# Fitting a minibinder to a COQ10 START domain

Our target is a coenzyme Q-binding COQ10 START domain-containing protein from Pseudomonadota. Its site is built from helices, strands and loops, and is rich in aromatic and aliphatic side chains, with several charged residues alongside.

Here is the target: MISHRETRFVPYPAELMYAVVSDVEKYPQFLPWVVALRVLSRSENHLTAEMAVGYGGLRERYTSDIRLDPQMRRVDVAQISGPFKTLENHWRFIPQGEGCEIEFSIQFEFKSRLLHGVAGAKFEKVMLKMTDAFEARAKAIKENGEAA

We begin with a 65-residue minibinder that meets it with two helices: MAFLFFPLMFLVPVLALARRMEENPLNEEEVDRAWDRLEDEFMRRYRERMRRGFEEYEREYRRRQ

Backbone model:
């Protein structure tokens, strides 16, 4: 199992950030490589959705169980069916001054154990790079105000 | 904002690599080269696409408030 957890601050209200992540029907409009999303069932704080992705020659679909907690600003997602053995991600948006602290975690396993080591190592290496890039961006904002 | 969905969206190139390895035997160098291309393409396109998408979402969200 591959796991990644991060916490970051963004200068946007927690309600906006929760809306962005929980409004899954909008994903094809703004997420790269998301071709389509279809809600299969919906109740007040629980939905299932099928998402289609295309990247290069890859075409995959997966169905997710999505649980929402608007009061706590939490989103919890688990794959029901798809290309992974297991895939979960979890979000929490915590008001922090004028902005928001975002807690995110993702856990997944590939169906093939042989590929788990190689593909997992690539994922983990990039997550470390992005943590460094985020810290560099935050430092630049603090020192220069808003850069572009 | 480009970083908001990054870990989730980055699973797409990771899965693409895994699928290529299943379809064709690749040696270690071939895996690394395939990965470098997938990572480079992702990084070049992801940031701008996310920035535009989030800006449009924020604009629409504020209009509805």
């Amino acid at each position: 199992m591959i796991s990644h957890r991060e916490t970051r601050f963004v200068p946007y209200p927690a309600e906006l950030m929760y809306a962005v992540v929980s409004d899954v029907e909008k994903y094809p409009q703004f997420l790269p490589w998301v071709v389509a999303l279809r809600v299969l069932s919906r109740s007040e704080n629980h939905l299932t959705a099928e998402m289609a992705v295309g990247y290069g020659g890859l075409r995959e679909r997966y169905t997710s169980d999505i649980r929402l907690d608007p009061q706590m600003r939490r989103v919890d997602v688990a794959q029901i069916s798809g290309p992974f053995k297991t895939l979960e991600n979890h979000w929490r948006f915590i008001p922090q001054g004028e902005g928001c602290e975002i807690e995110f975690s993702i856990q997944f396993e590939f169906k093939s154990r042989l590929l788990h080591g190689v593909a997992g190592a690539k994922f983990e290496k990039v997550m470390l790079k992005m943590t460094d890039a985020f810290e560099a961006r935050a430092k630049a904002i603090k020192e220069n105000g808003e850069a572009a | 904002m480009a970083f908001l969905f990054f870990p989730l969206m980055f699973l797409v190139p990771v899965l693409a690599l895994a699928r290529r390895m299943e379809e064709n035997p690749l040696n270690e160098e071939e895996v690394d080269r395939a990965w470098d291309r997938l990572e480079d393409e992702f990084m070049r396109r992801y940031r701008e696409r996310m920035r535009r998408g989030f800006e449009e979402y924020e604009r629409e969200y504020r209009r509805r408030q």

Every structure and binding effect we discuss is a computed prediction, not a measurement. Each trial modifies the current lead, the best design so far, and is compared with it.

## Trial 1: L17R + A18V

With L17R + A18V, the design scores far below the start and cannot be placed reliably on the target. Binder Leu17 originally grazes target Lys122, while binder Ala18 rests on target Leu115. Charge repulsion from arginine or crowding by valine could be responsible.

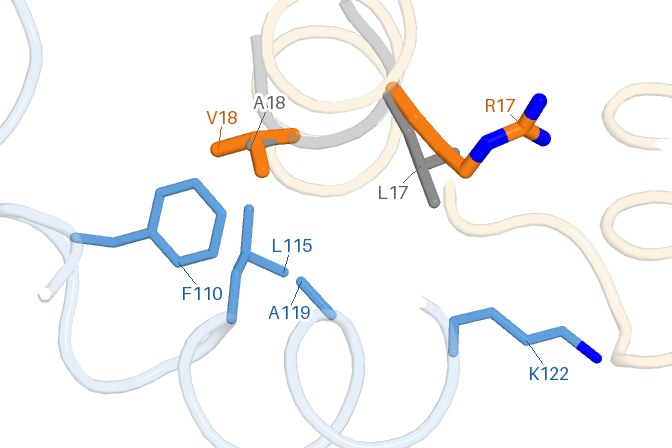
L17R + A18V, with old side chains gray, new ones orange, and target Phe110, Leu115, Ala119 and Lys122 blue. Only one of the repeated predictions is pictured each time, with dashes for its possible hydrogen bonds; the description keeps to bonds found in a majority of the models.

## Trial 2: W35F

The W35F variant is predicted to bind more tightly and becomes the current lead. On the binder's second helix, tryptophan lies against target Lys122. Phenylalanine keeps that contact and adds target Ala119, so the smaller ring may sit more snugly against this helix.

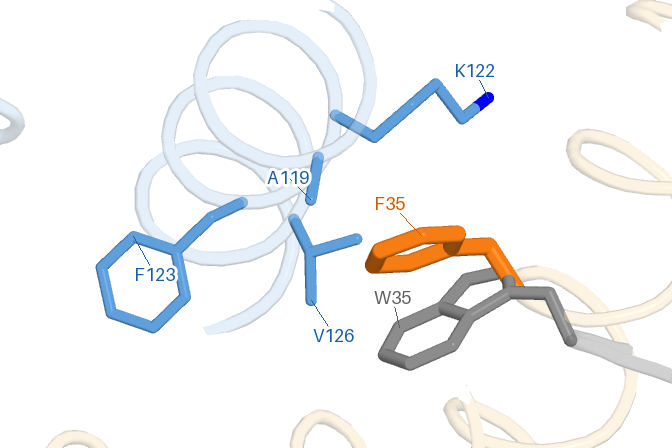
W35F beside target Ala119, Lys122, Phe123 and Val126.

## Trial 3: F35L + E41P

Next, F35L + E41P is expected to be a far weaker binder, with no dependable placement. Leucine replaces the ring against target Ala119 and Lys122. Proline removes a glutamate that hydrogen-bonds to target Tyr55, and may distort the second helix. We cannot separate these effects.

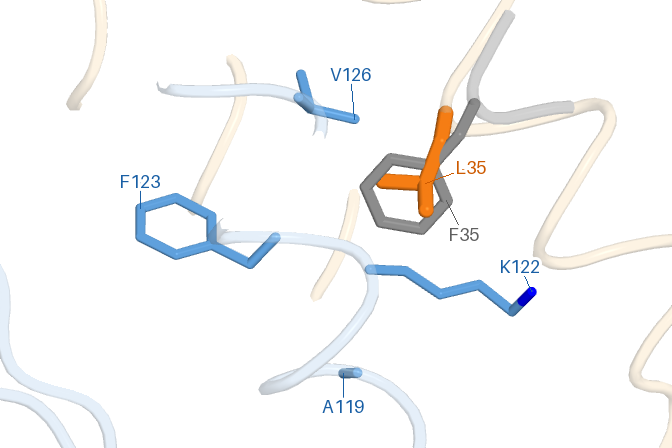
F35L near target Ala119, Lys122 and Val126.

## Trial 4: F35D

F35D alone scores far below the current lead, again leaving the binding arrangement uncertain. You might expect aspartate to suit target Lys122, but lysine also has a hydrocarbon stem. That stem and target Ala119 probably favor the ring's nonpolar surface.

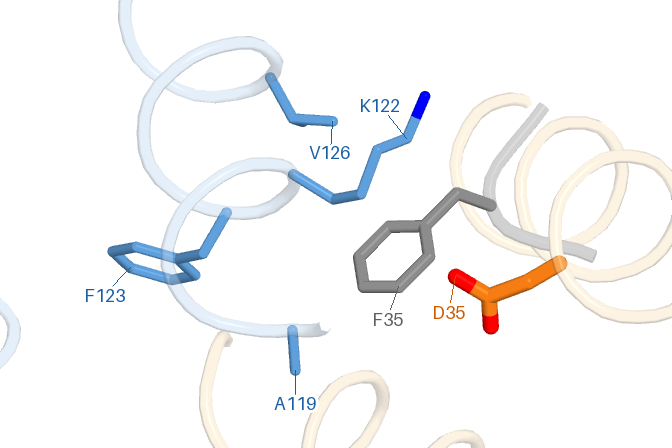
F35D overlaid on the earlier pose, by target Ala119 and Lys122.

## Trial 5: F3Y + P7G

The pair F3Y + P7G is predicted to bind more weakly. In the binder's first helix, Tyr3 keeps target Phe134 but loses Arg8 and Val10. Glycine gives up proline's packing against target His4, Phe104 and Met127. Either loss could loosen this end of the helix.

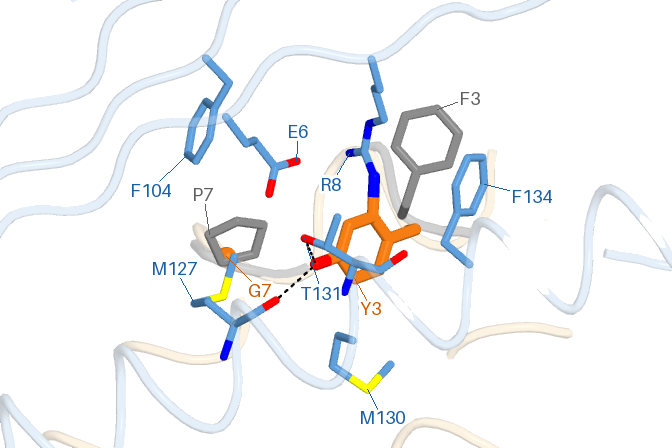
F3Y + P7G among target Arg8, Phe104, Met127 and Phe134.

## Trial 6: L4M + F54Y

L4M + F54Y scores below the current lead. Binder Met4 retains leucine's partners and adds target Phe93 and Ile102. Binder Tyr54, however, leaves target Tyr12, Met17 and Val20, and nearby binder Tyr57 also loses contacts. Perhaps the added hydroxyl suits that nonpolar patch poorly, though either change could be at fault.

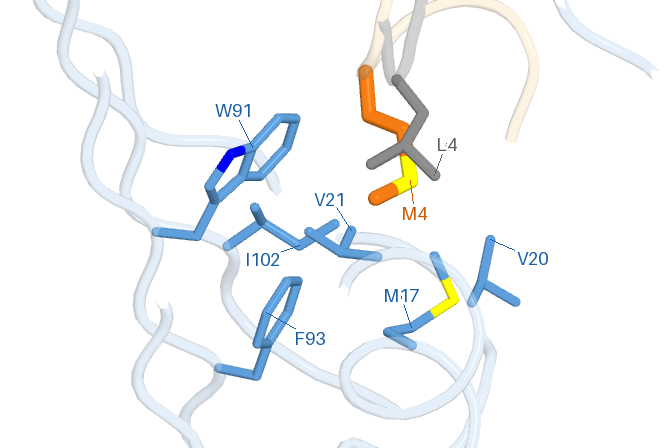
L4M amid target Met17, Trp91, Phe93 and Ile102.

## Trial 7: L15Y

With L15Y, we expect a weaker binder. Tyrosine keeps leucine's contacts with target Pro83 and Phe84 and adds Leu58, Glu60 and Phe110. Meanwhile, binder Val14 loses target Phe110. The larger ring may displace its neighbor, but the contacts alone do not settle it.

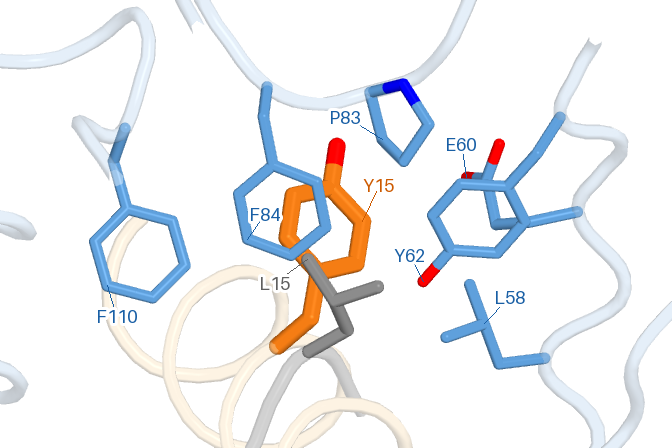
L15Y with target Leu58, Glu60, Pro83, Phe84 and Phe110.

## Trial 8: P7W + Y57K

Binding is predicted to be weaker for P7W + Y57K. Binder Trp7 adds a hydrogen bond to target His4 and reaches Ile106 and Phe123. Binder Lys57 forms a salt bridge with target Asp23, but surrenders tyrosine's hydrogen bonds to that residue and the target's Ala19 backbone. Those losses, or strain from the bulky tryptophan, may outweigh the gains.

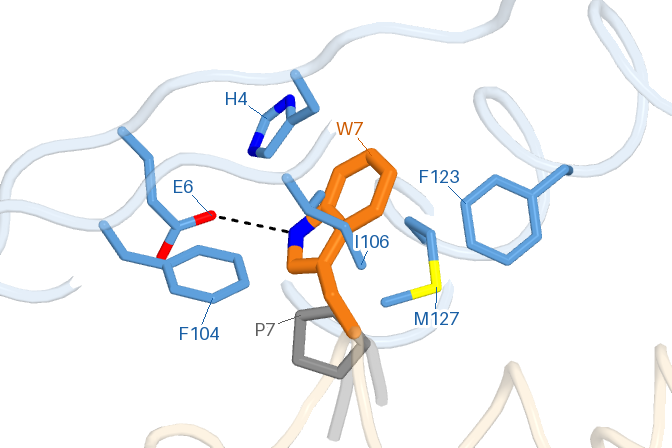
P7W beside target His4, Phe104, Ile106 and Phe123.

## Trial 9: F5V

The F5V design is predicted to bind far more weakly. Binder Phe5 nestles among target Val20, Val21, Tyr27, Phe30, Leu31 and Trp91, whereas valine reaches only Leu31. The short side chain probably leaves this aromatic pocket underfilled.

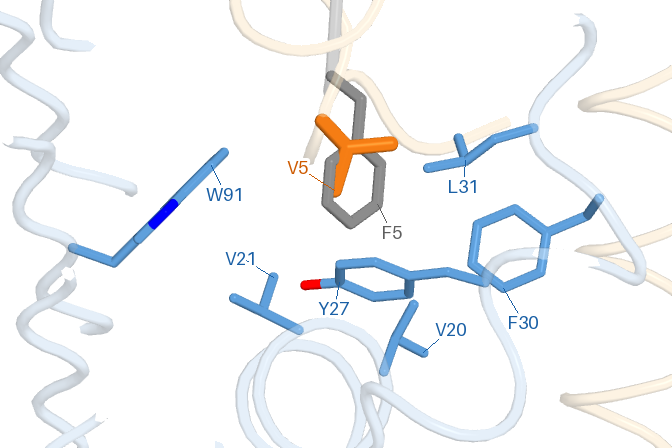
F5V among target Tyr27, Phe30, Leu31 and Trp91.

## Trial 10: M1F

M1F scores far below the current lead. At the binder's tip, methionine touches target Val10, Tyr12 and Met17, while phenylalanine keeps only Met17. A flexible chain seems to follow this surface better than a rigid ring.

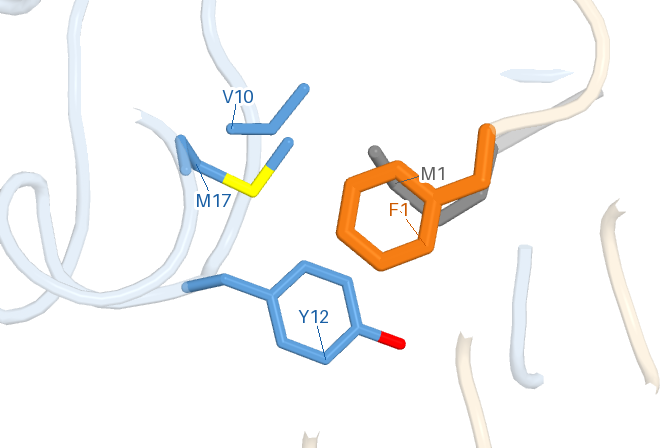
M1F near target Val10, Tyr12 and Met17.

## Trial 11: A18G + Y61W

A18G + Y61W is expected to be a stronger binder, and we carry both changes forward. Binder Gly18 only brushes target Leu115, where alanine packs more fully. Near the end of the second helix, binder Trp61 keeps target Leu16 and trades Ala19 for Glu15. The broader ring may help, or glycine may let the first helix settle differently.

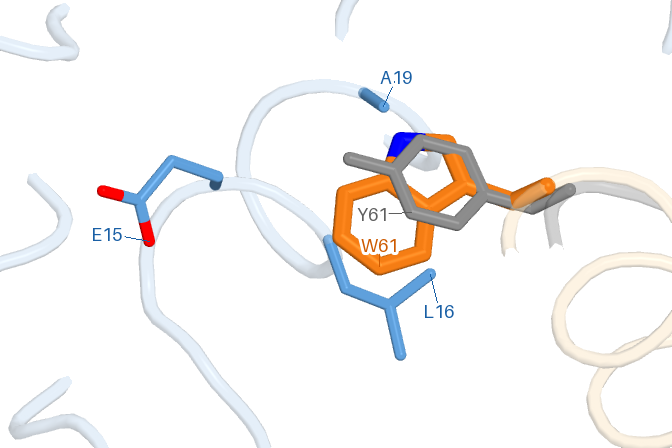
Y61W alongside target Glu15, Leu16 and Ala19.

## Trial 12: F42M

F42M scores above the current lead and takes its place. Both side chains lean on target Trp33, so the explanation may lie nearby. Binder Met9 gains a backbone hydrogen bond with that tryptophan, while binder Tyr46 leaves it for target Phe134. Methionine's flexibility plausibly permits this rearrangement.

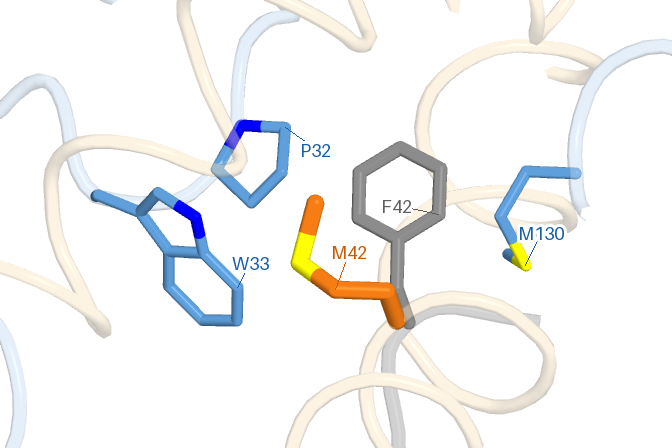
F42M beside target Pro32, Trp33 and Met130.

## Trial 13: E39K

E39K scores about level with the current lead, so we keep glutamate. Lysine loses the salt bridge to target Lys129, yet stays against Val126 and packs along Lys129 and Met130. Binder Glu28 also pairs with target Lys122. These exchanges may roughly cancel.

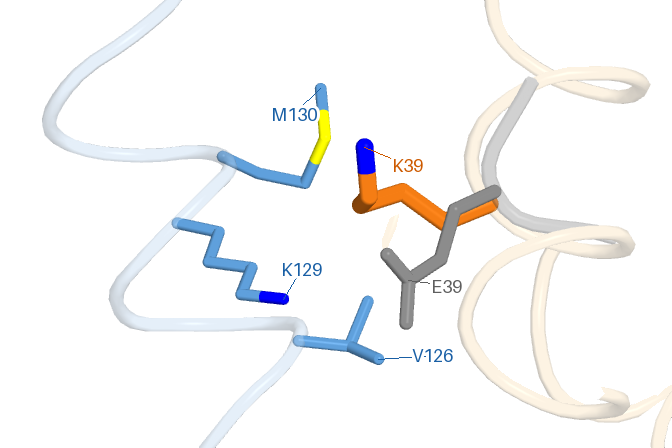
E39K near target Val126, Lys129 and Met130.

## Trial 14: E41L + F54D

For E41L + F54D, predicted binding is far weaker, and no trustworthy arrangement emerges. Leucine cannot make glutamate's hydrogen bond to target Tyr55. Aspartate brings charge where phenylalanine meets target Tyr12, Leu16, Met17 and Val20. Both could be costly.

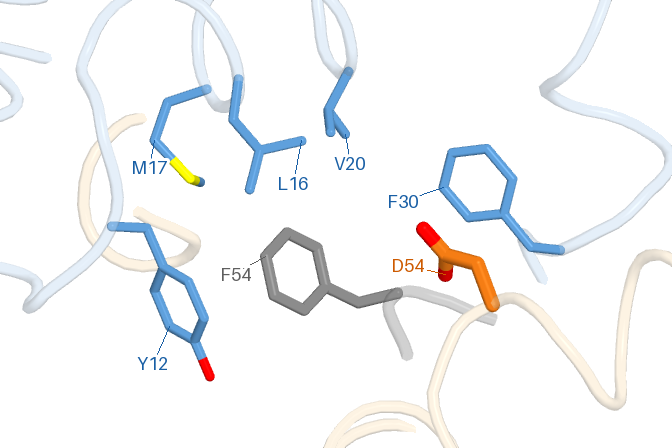
F54D overlaid on the earlier pose, by target Tyr12, Leu16, Met17 and Val20.

## Trial 15: L11I + V31A

The L11I + V31A design is predicted to bind more tightly and becomes the current lead. Binder Ile11 keeps target Phe84, Phe108 and Phe110 but releases Phe123, and binder Ala31 drops a glancing contact with target Val118. Elsewhere, binder Leu4 gains a backbone hydrogen bond with target Trp91. The first helix may be seated better, though we cannot credit either change alone.

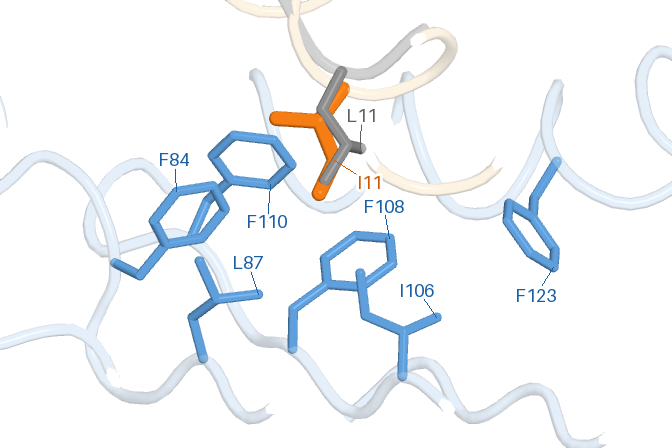
L11I among target Phe84, Phe108, Phe110 and Phe123.

## Trial 16: F54G

F54G is expected to give a weaker binder. Glycine abandons target Tyr12, Leu16, Met17 and Val20 and merely skims Phe30. This change isolates binder position 54, supporting the idea that lost phenylalanine packing also hurts the tyrosine and aspartate variants.

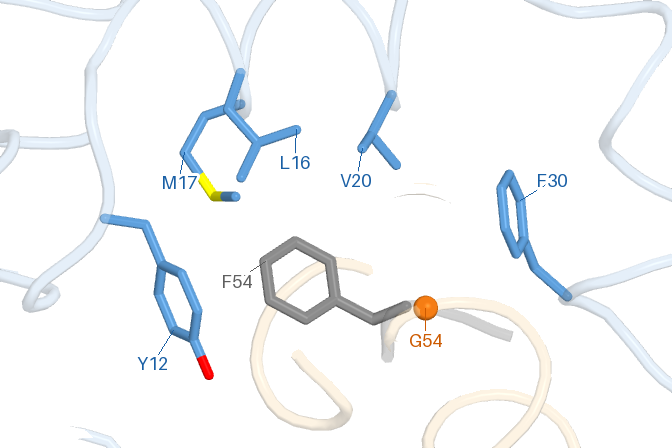
F54G with target Tyr12, Leu16, Met17, Val20 and Phe30.

## Trial 17: R19F

With R19F, the design scores below the current lead. Phenylalanine presses against target Gly57 and Leu58, which arginine hardly reaches, but binder Leu15 loses target Tyr62 and binder Leu4 loses target Ile102. The first helix may shift, though the contacts offer no clear cause.

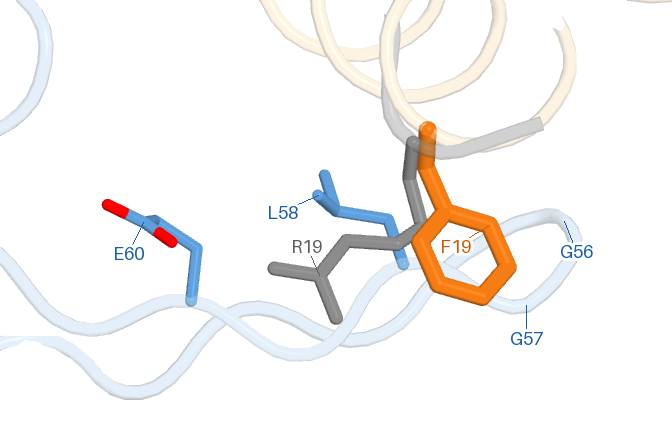
R19F near target Gly56, Gly57, Leu58 and Glu60.

## Trial 18: L8F + E58M

L8F + E58M is predicted to bind more weakly. Binder Phe8 keeps target Trp33 and adds Asn89 and Ile106, while binder Met58 retains glutamate's partners, target Tyr12 and Leu16. Binder Phe6, Leu15 and Leu17 lose contacts, hinting that the ring nudges their helix, but either change might be responsible.

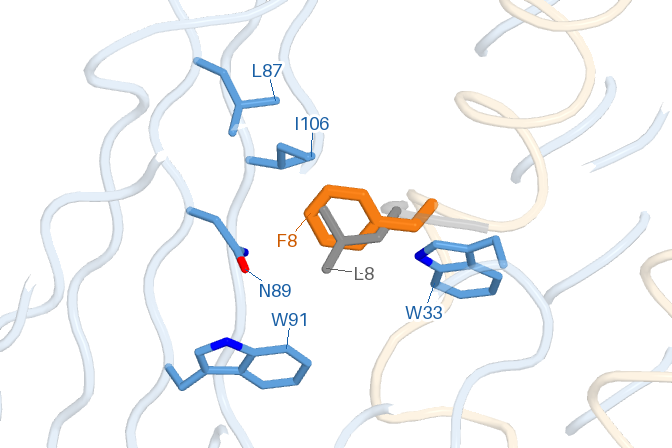
L8F beside target Trp33, Asn89 and Ile106.

## The design with L11I + A18G + V31A + W35F + F42M + Y61W

Our best design comes from trial 15. It scores far above the start, and its interface is predicted with confidence.

Here is its sequence: MAFLFFPLMFIVPVLALGRRMEENPLNEEEADRAFDRLEDEMMRRYRERMRRGFEEYEREWRRRQ

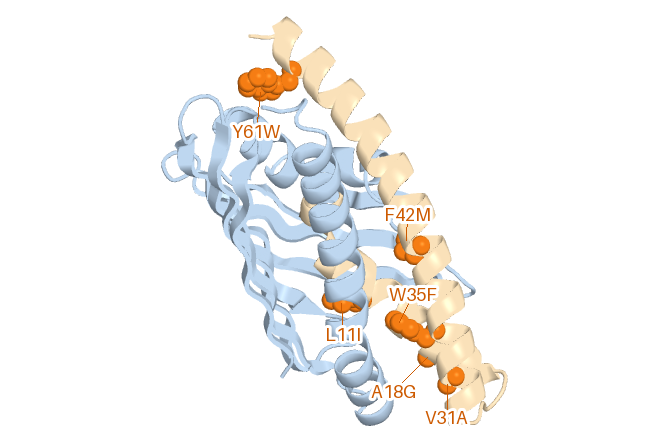
The whole final complex, with the target pale blue, the binder pale orange and side chains that differ from the start as orange spheres.

So what does this target want? The predictions favor a nonpolar first helix with closely fitted side chains. That means flexible Met1 at the binder's tip and aromatic Phe5 in the pocket around target Tyr27 and Trp91. Aliphatic binder residues Ile11 and Leu15 face the patch around target Phe110.

Along the binder's second helix, the predictions favor phenylalanine at 35 against target Lys122, methionine at 42 against target Trp33, and phenylalanine at 54 against target Met17 and Val20. Binder Tyr57 supplies hydrogen bonds and Trp61 a broad ring, although both positions are tested only in pairs. Binder Asp32, Asp36 and Asp40 complement the target's lysines.

The predictions argue against shrinking binder positions 5 or 54, placing aspartate at 35, or introducing rings at 1, 15 or 19. They favor a side chain shaped for its own patch, even when a bulkier one would touch more of the target.